The target was a WAP domain-containing protein from Strongyloidea nematodes, and the sequence used may cover only one domain of it. Its binding site combined short strands with loops rich in glycine and proline.

Target sequence: MCTVGLRGEPSVDRNNQLIRCGRSSDCSQGQMCDPNTRVCCKGNNRCPKDYVETGETCENGGCERPGDLCHRPKSGKVKICCTVDGP

Starting design, a 68-residue minibinder: SYTYEAYILGIRIINGTPYVFARVKLYRPDGTLEDIMTSRWPNVTIKEAERDLRRRGMKVKIELPFSH

Predicted structure:
Amino acid sequence: MCTVGLRGEPSVDRNNQLIRCGRSSDCSQGQMCDPNTRVCCKGNNRCPKDYVETGETCENGGCERPGDLCHRPKSGKVKICCTVDGP
Amino acid sequence: SYTYEAYILGIRIINGTPYVFARVKLYRPDGTLEDIMTSRWPNVTIKEAERDLRRRGMKVKIELPFSH
Repeated sequence: MCTVGLRGEPSVDRNNQLIRCGRSSDCSQGQMCDPNTRVCCKGNNRCPKDYVETGETCENGGCERPGDLCHRPKSGKVKICCTVDGP
Repeated sequence: SYTYEAYILGIRIINGTPYVFARVKLYRPDGTLEDIMTSRWPNVTIKEAERDLRRRGMKVKIELPFSH
């Protein structure tokens, strides 16, 4: 199941089972690895290179995970939290 | 290749909690600036935040006032 803030449906195999991942490259092209649940999600990643969305926003400049990046996506108004893509 | 550079800015107290703040810049392979972001750590030393940024593969600079 994908974190609510990631805006995407979970990716499933032909048996309707969730696809597990360690990083987004483990998923089909255009998908991201949810860093909270470690399942592939169909939503577009809005974070910069090597980072993936956590589903958290950071309008006040802070992310829950220490050291995560508070990033303004090119097409969005609200800053989002980005964490390192991978375990 | 792309590179991240992090600049530790100092410590700020927010609602009684000390935070180390950093500005993080992402550079394109040609050296031009692509993005500027922020990060913070509650209840850590500057050295601990520096260690975390380096673990993430970033070049780290401490940019306290007049400390260049």

All structures and binding outcomes described here were computed, and none was measured in an experiment.

In the starting model, the binder's third strand paired with the target backbone, T38 with target C70 and R40 with target G67. Side chains from this strand covered target P66, G67, L69 and their neighbours. Binder Y2 and Y4 reached target K49, while R56, on the binder's helix, hydrogen-bonded to the backbone of target P66 and G67.

The first candidate was R40K, in the third strand. Besides pairing with target G67, R40 rested against target G62. Our model estimated that the mutation diminished binding. Lysine kept both contacts and the positive charge, so the contacts did not explain the loss.

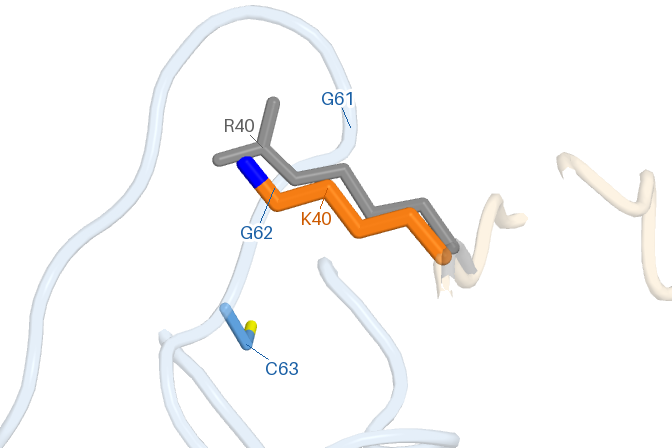
R40K near target G61, G62 and C63, with the old side chain in gray, the new one in orange and target residues in blue. Only one of the repeated predictions is pictured each time, with dashes for its possible hydrogen bonds; the text counts only contacts that most of the models share.

V24S and L26M changed the second strand, where V24 lay against target L69 and L26 grazed target P48. Versus the running best, still the starting design, the pair was predicted to bind far worse. M26 settled onto P48, but S24 hardly reached L69, and binder Y2 left target K49. Losing nonpolar cover on L69 was a plausible cause, though neither mutation was tested alone.

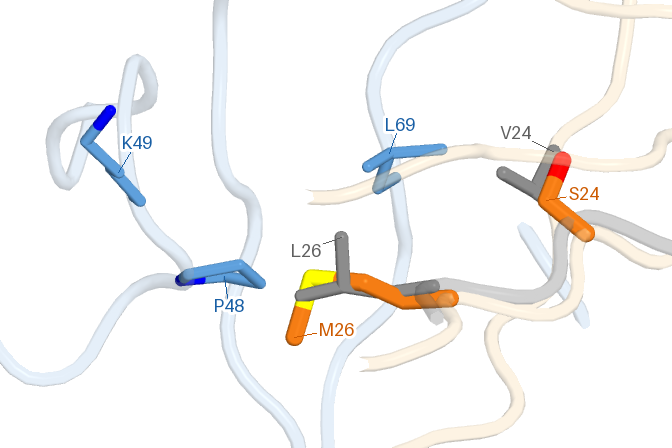
V24S and L26M with target P48, K49 and L69.

T38S and R40K altered the residues paired with target C70 and G67. In predicted standing, this set underperformed the running best. Both backbone pairings survived. R40K had already been unfavorable alone, so the effect of removing threonine's methyl group remained unclear.

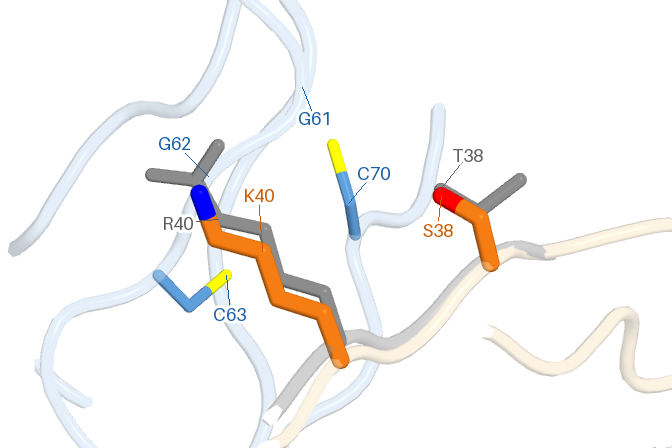
T38S and R40K beside target G61, G62, C63 and C70.

W41Y replaced a third-strand ring that lay over target P66 and G67, while P65V changed a binder loop residue with no lasting target contact. After these mutations, the binder showed a computed gain in affinity over the running best, and both were carried forward. Y41 covered the same two residues, and V65 stayed out of steady contact. In this design, binder S39 hydrogen-bonded to the backbone of target G67 and D68. The smaller ring may have fitted the proline-glycine surface better, but a contribution from P65V could not be excluded.

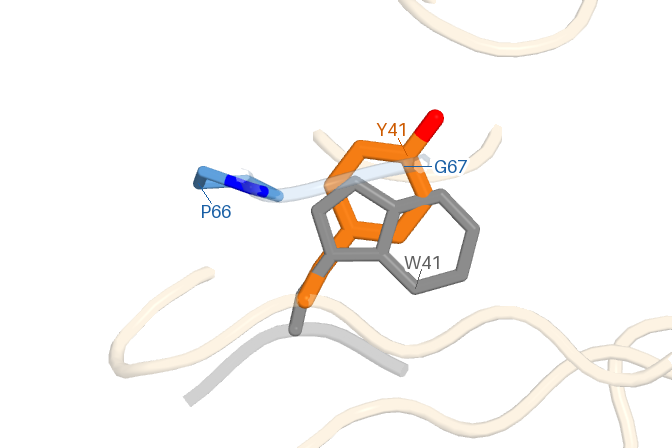
W41Y beside target P66 and G67.

R40L and Y41T replaced the side chains lying on target G62 and on target P66 and G67. Relative to the running best, they seemed in the model to strongly disfavor complex formation. No reliable binding position emerged. Threonine probably could not supply the broad face of a ring, although the lost arginine may also have mattered.

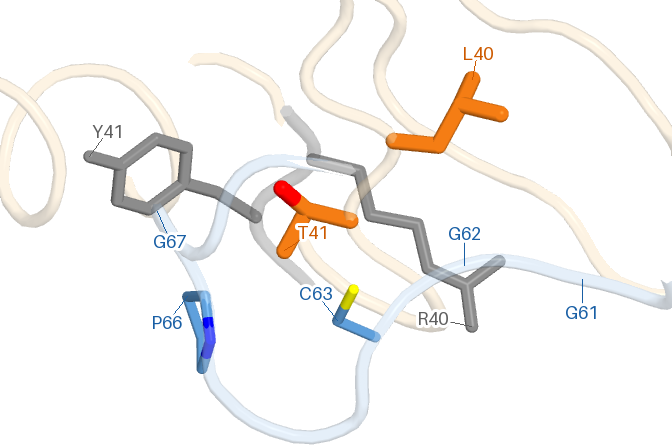
R40L and Y41T with target G61, G62, C63, P66 and G67.

R40T, on its own, shortened the side chain resting on target G62. Our model estimated that it weakened binding. T40 kept the backbone pairing with target G67 and hydrogen-bonded to the backbone of target G61, but no longer lay against G62. Here the new bond apparently did not make up for what arginine had supplied.

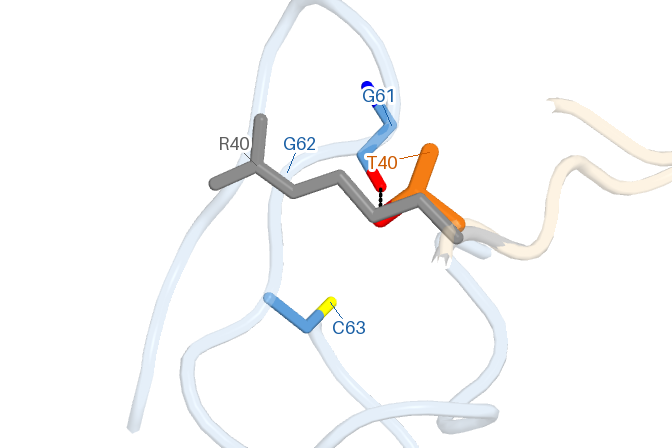
R40T next to target G61, G62 and C63.

S39H and Y41N changed the serine bonded to the backbone of target G67 and D68, and the ring over target P66 and G67. The candidate was expected to bind far worse than the running best, and the model could not place it with confidence. Histidine may have been too bulky so near the target backbone, and asparagine offered little nonpolar surface for the proline.

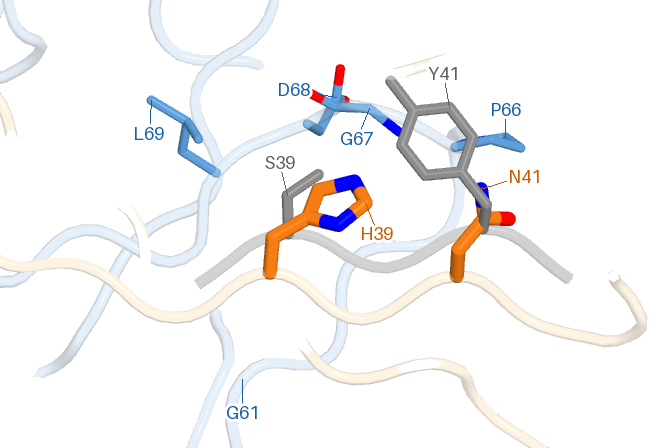
S39H and Y41N with target G61, P66, G67, D68 and L69.

M37L and S39Y came next. Binder M37 had touched target P48, L69, C70 and H71, alongside the bonds from S39 to target G67 and D68. This set stood far below the running best in predicted binding, and its placement was uncertain. Tyrosine could have crowded the paired strands, while branched leucine may have lacked methionine's flexible reach.

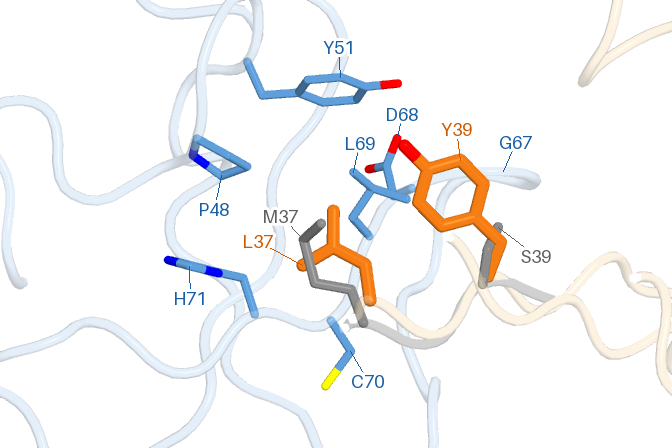
M37L and S39Y, laid onto the earlier design's pose, with target P48, Y51 and G67 through H71.

S39N altered the same hydrogen-bonding serine, and V65R changed the binder loop position that had no regular target partner. After the two mutations, the binder showed a large predicted loss in affinity, with no dependable model of the complex. Asparagine can form hydrogen bonds too, so its extra size was a possible problem, though V65R might have contributed.

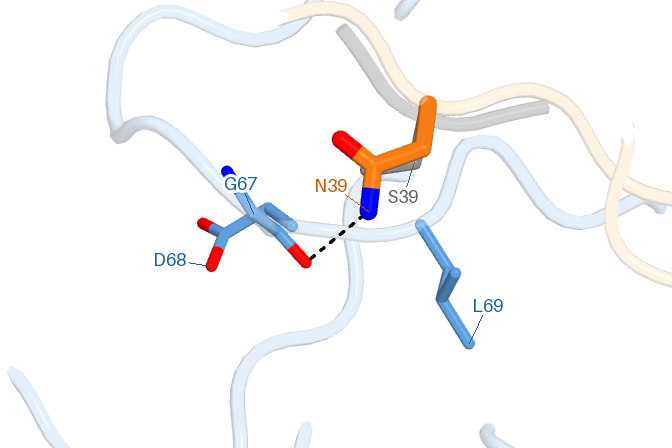
S39N beside target G67, D68 and L69.

Y4N removed a first-strand tyrosine that bonded to the backbone of target K49 and leaned on target Y51. It came with F21T, at a second-strand position without persistent target contact. Relative to the running best, the pair was computed to strongly disfavor complex formation. The model settled on no clear arrangement. Removing two aromatic rings may have cost both an interface contact and support for the binder's own fold.

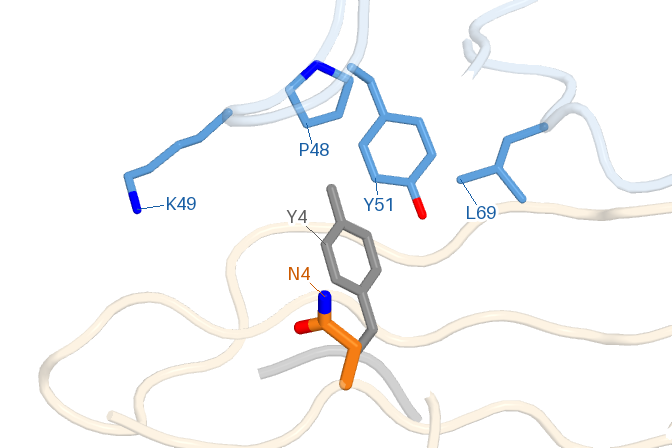
Y4N with target P48, K49, Y51 and L69.

F21L changed that same phenylalanine, while Y41R replaced the ring on target P66 and G67. Our model estimated that they greatly diminished binding. L21 made no steady target contact and R41 still touched P66 and G67, but binder S39 lost its bonds to target G67 and D68. A flexible, charged side chain at 41 may have held the strand less well, or F21L may have acted through the fold.

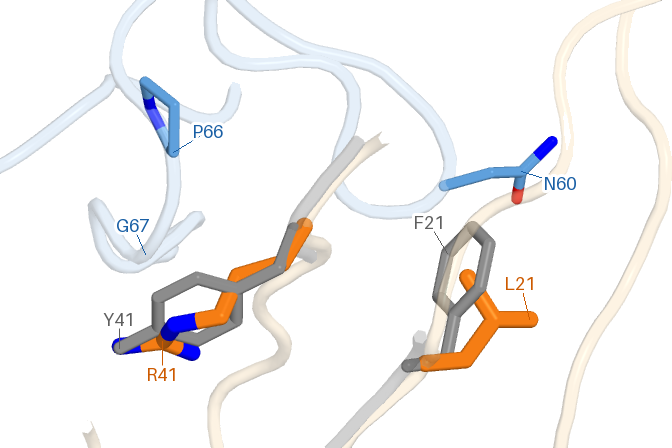
F21L and Y41R near target N60, P66 and G67.

L26R replaced the second-strand leucine that only brushed target P48. Versus the running best, it was predicted to bind better, and it was carried forward. R26 lay against P48, and binder E34 gained a salt bridge with target K74. Meanwhile, binder Y2 lost its contact with target K49, and binder Y4 and D35 lost their hydrogen bonds to target K49 and H71, respectively. Arginine's longer reach probably helped, with the new contacts outweighing those given up.

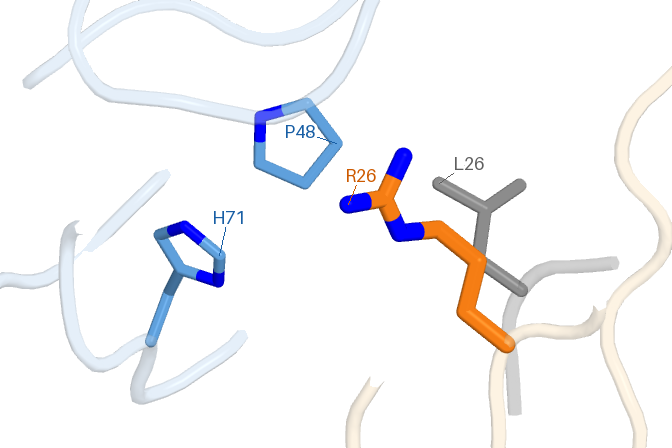
L26R with target P48 and H71.

R26Q shortened the new arginine on target P48, and M58F changed a binder loop residue that lightly touched target Y51 and L69. In the predictions, this set underperformed the running best by a wide margin. Q26 scarcely reached P48, and F58 remained a marginal contact. Binder D35 regained its bond to target H71, but binder R56 lost its bond to target G67. The result fitted a need for reach at position 26, without isolating it.

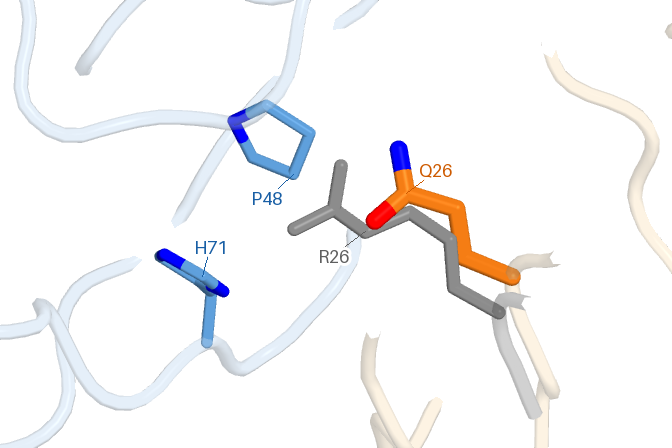
R26Q beside target P48 and H71.

F21M and S39N changed a phenylalanine that now skimmed target G61 and the serine bonded to target G67 and D68. After these mutations, modelled affinity fell far below that of the running best, and no trustworthy pose was found. Asparagine at 39 had now fared badly with two different partners, which strengthened the suspicion that this position needed to stay small.

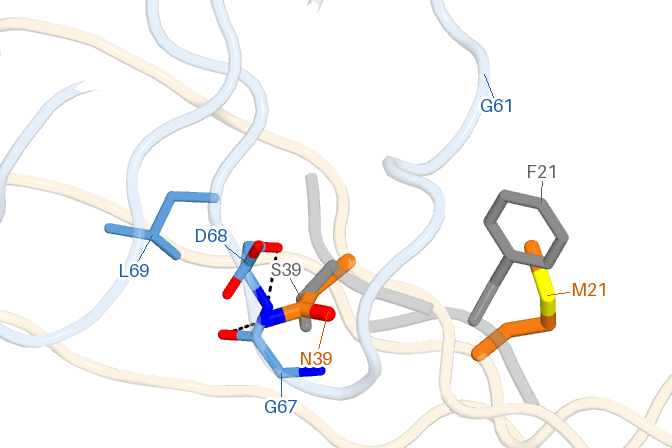
F21M and S39N with target G61, G67, D68 and L69.

R40L and Y41P were introduced together. In the running best, R40 touched target G62 and bonded to the backbone of target C63 and G67, while Y41 covered target P66 and G67. The pair seemed in the model to make complex formation much less favorable, and the binder's position was unresolved. Leucine has no side-chain hydrogen-bond donor, and proline may have distorted the strand as well as removing its aromatic face.

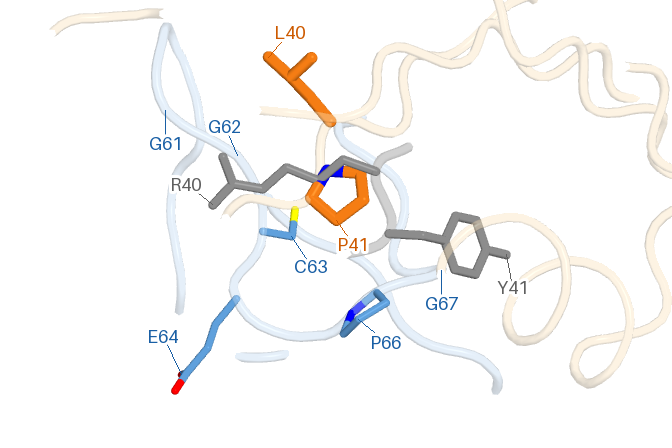
R40L and Y41P near target G61 through E64, P66 and G67.

Y41F removed the hydroxyl from the ring on target P66 and G67, and M58T shortened the methionine at the fringe of target Y51 and L69. Our model estimated that binding dropped sharply. F41 kept the ring's contacts, but T58 had no steady target contact, and binder R56 lost its bond to target G67. That bond had also vanished in the candidate carrying M58F, suggesting that M58 helped position R56. A role for the hydroxyl remained possible.

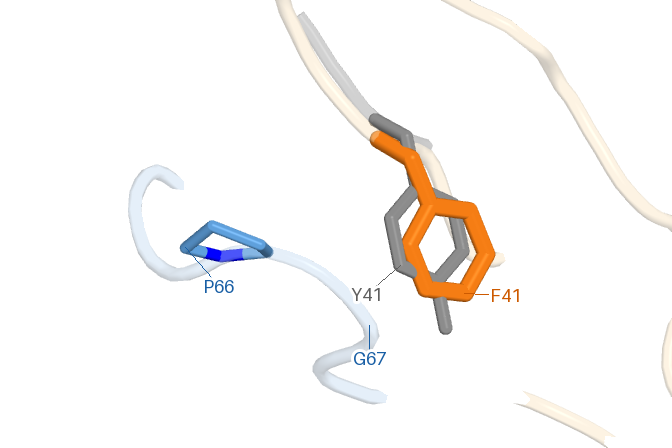
Y41F next to target P66 and G67.

D35E and M37F enlarged two third-strand residues. D35 had just reached target H71, and M37 lay against target L69, C70 and H71. Versus the running best, this candidate was predicted to bind far worse, and it had no convincing docked position. A rigid ring may not have fitted where methionine could bend, though D35E was not ruled out.

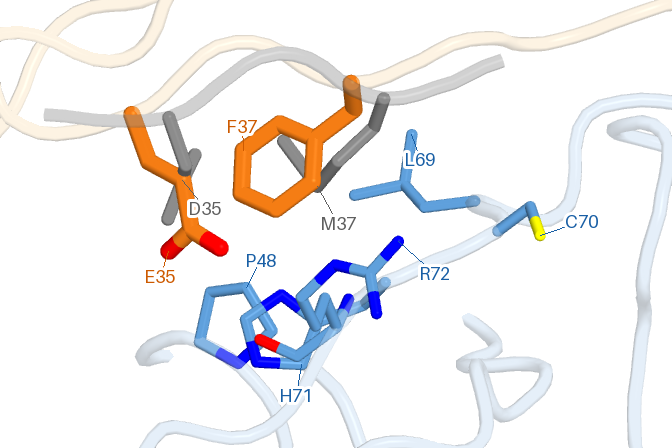
D35E and M37F with target P48, L69, C70, H71 and R72.

T38V and R40T changed both strand-pairing residues. T38 touched target G61 and paired with target C70, while R40 touched target G62 and bonded to the backbone of target C63 and G67. In predicted standing, the set outperformed the running best, and both mutations were kept. V38 retained the C70 pairing, and T40 kept the arginine's contacts while adding a backbone pairing with target D68. The binder shifted, bringing its Y2 onto target K49 and its I14 onto target N60 and G61. Binder V24, R26 and E34 lost their contacts with target L69, P48 and K74, respectively. Two β-branched residues, which favor strands, may have suited the new alignment. Since R40T alone had been unfavorable, its value seemingly depended on V38, the intervening L26R, or both.

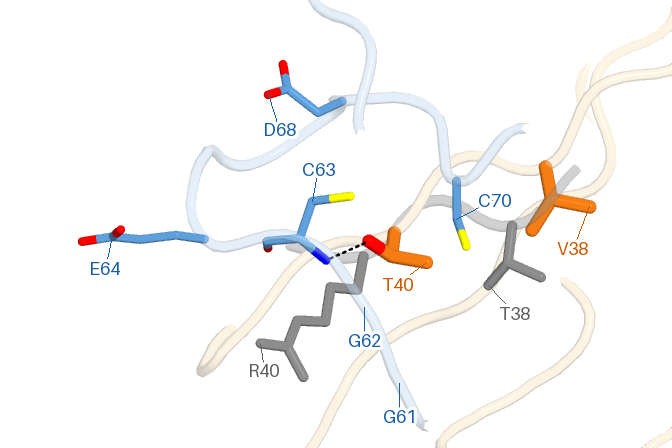
T38V and R40T with target G61 through E64, D68 and C70.

This candidate was the overall best. It carried L26R, T38V, R40T, W41Y and P65V, had a confidently modelled interface, and was predicted to bind far better than the starting design.

Final sequence: SYTYEAYILGIRIINGTPYVFARVKRYRPDGTLEDIMVSTYPNVTIKEAERDLRRRGMKVKIELVFSH

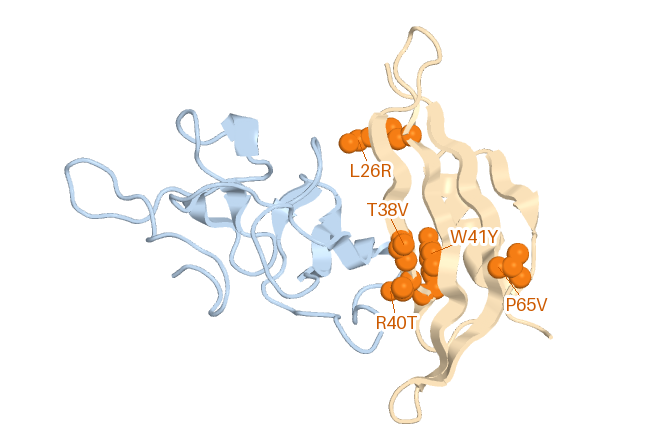
The whole final complex, with the target in pale blue, the binder in pale orange and side chains that differ from the start as orange spheres.

Against this target, the predictions favored a binder strand paired with the backbone of target G67, D68 and C70. Along that strand they favored flexible methionine at 37 against target P48 and L69, valine at 38 together with threonine at 40, a small hydrogen-bonding serine at 39, and tyrosine at 41 over target P66 and G67. Around it they favored a long, positive side chain at binder position 26, where arginine ended up bonded to the backbone of target K49 and salt-bridged to target D50. Binder R56 added a hydrogen bond to the backbone of target P66.

The predictions disfavored candidates with larger residues at binder position 39, nonaromatic residues at 41, leucine or phenylalanine at 37, or lysine or leucine at 40. They also disfavored those that replaced binder Y4, F21, V24 or M58. Most of these mutations came in pairs, so the case against any one of them was weaker than the case against the pair.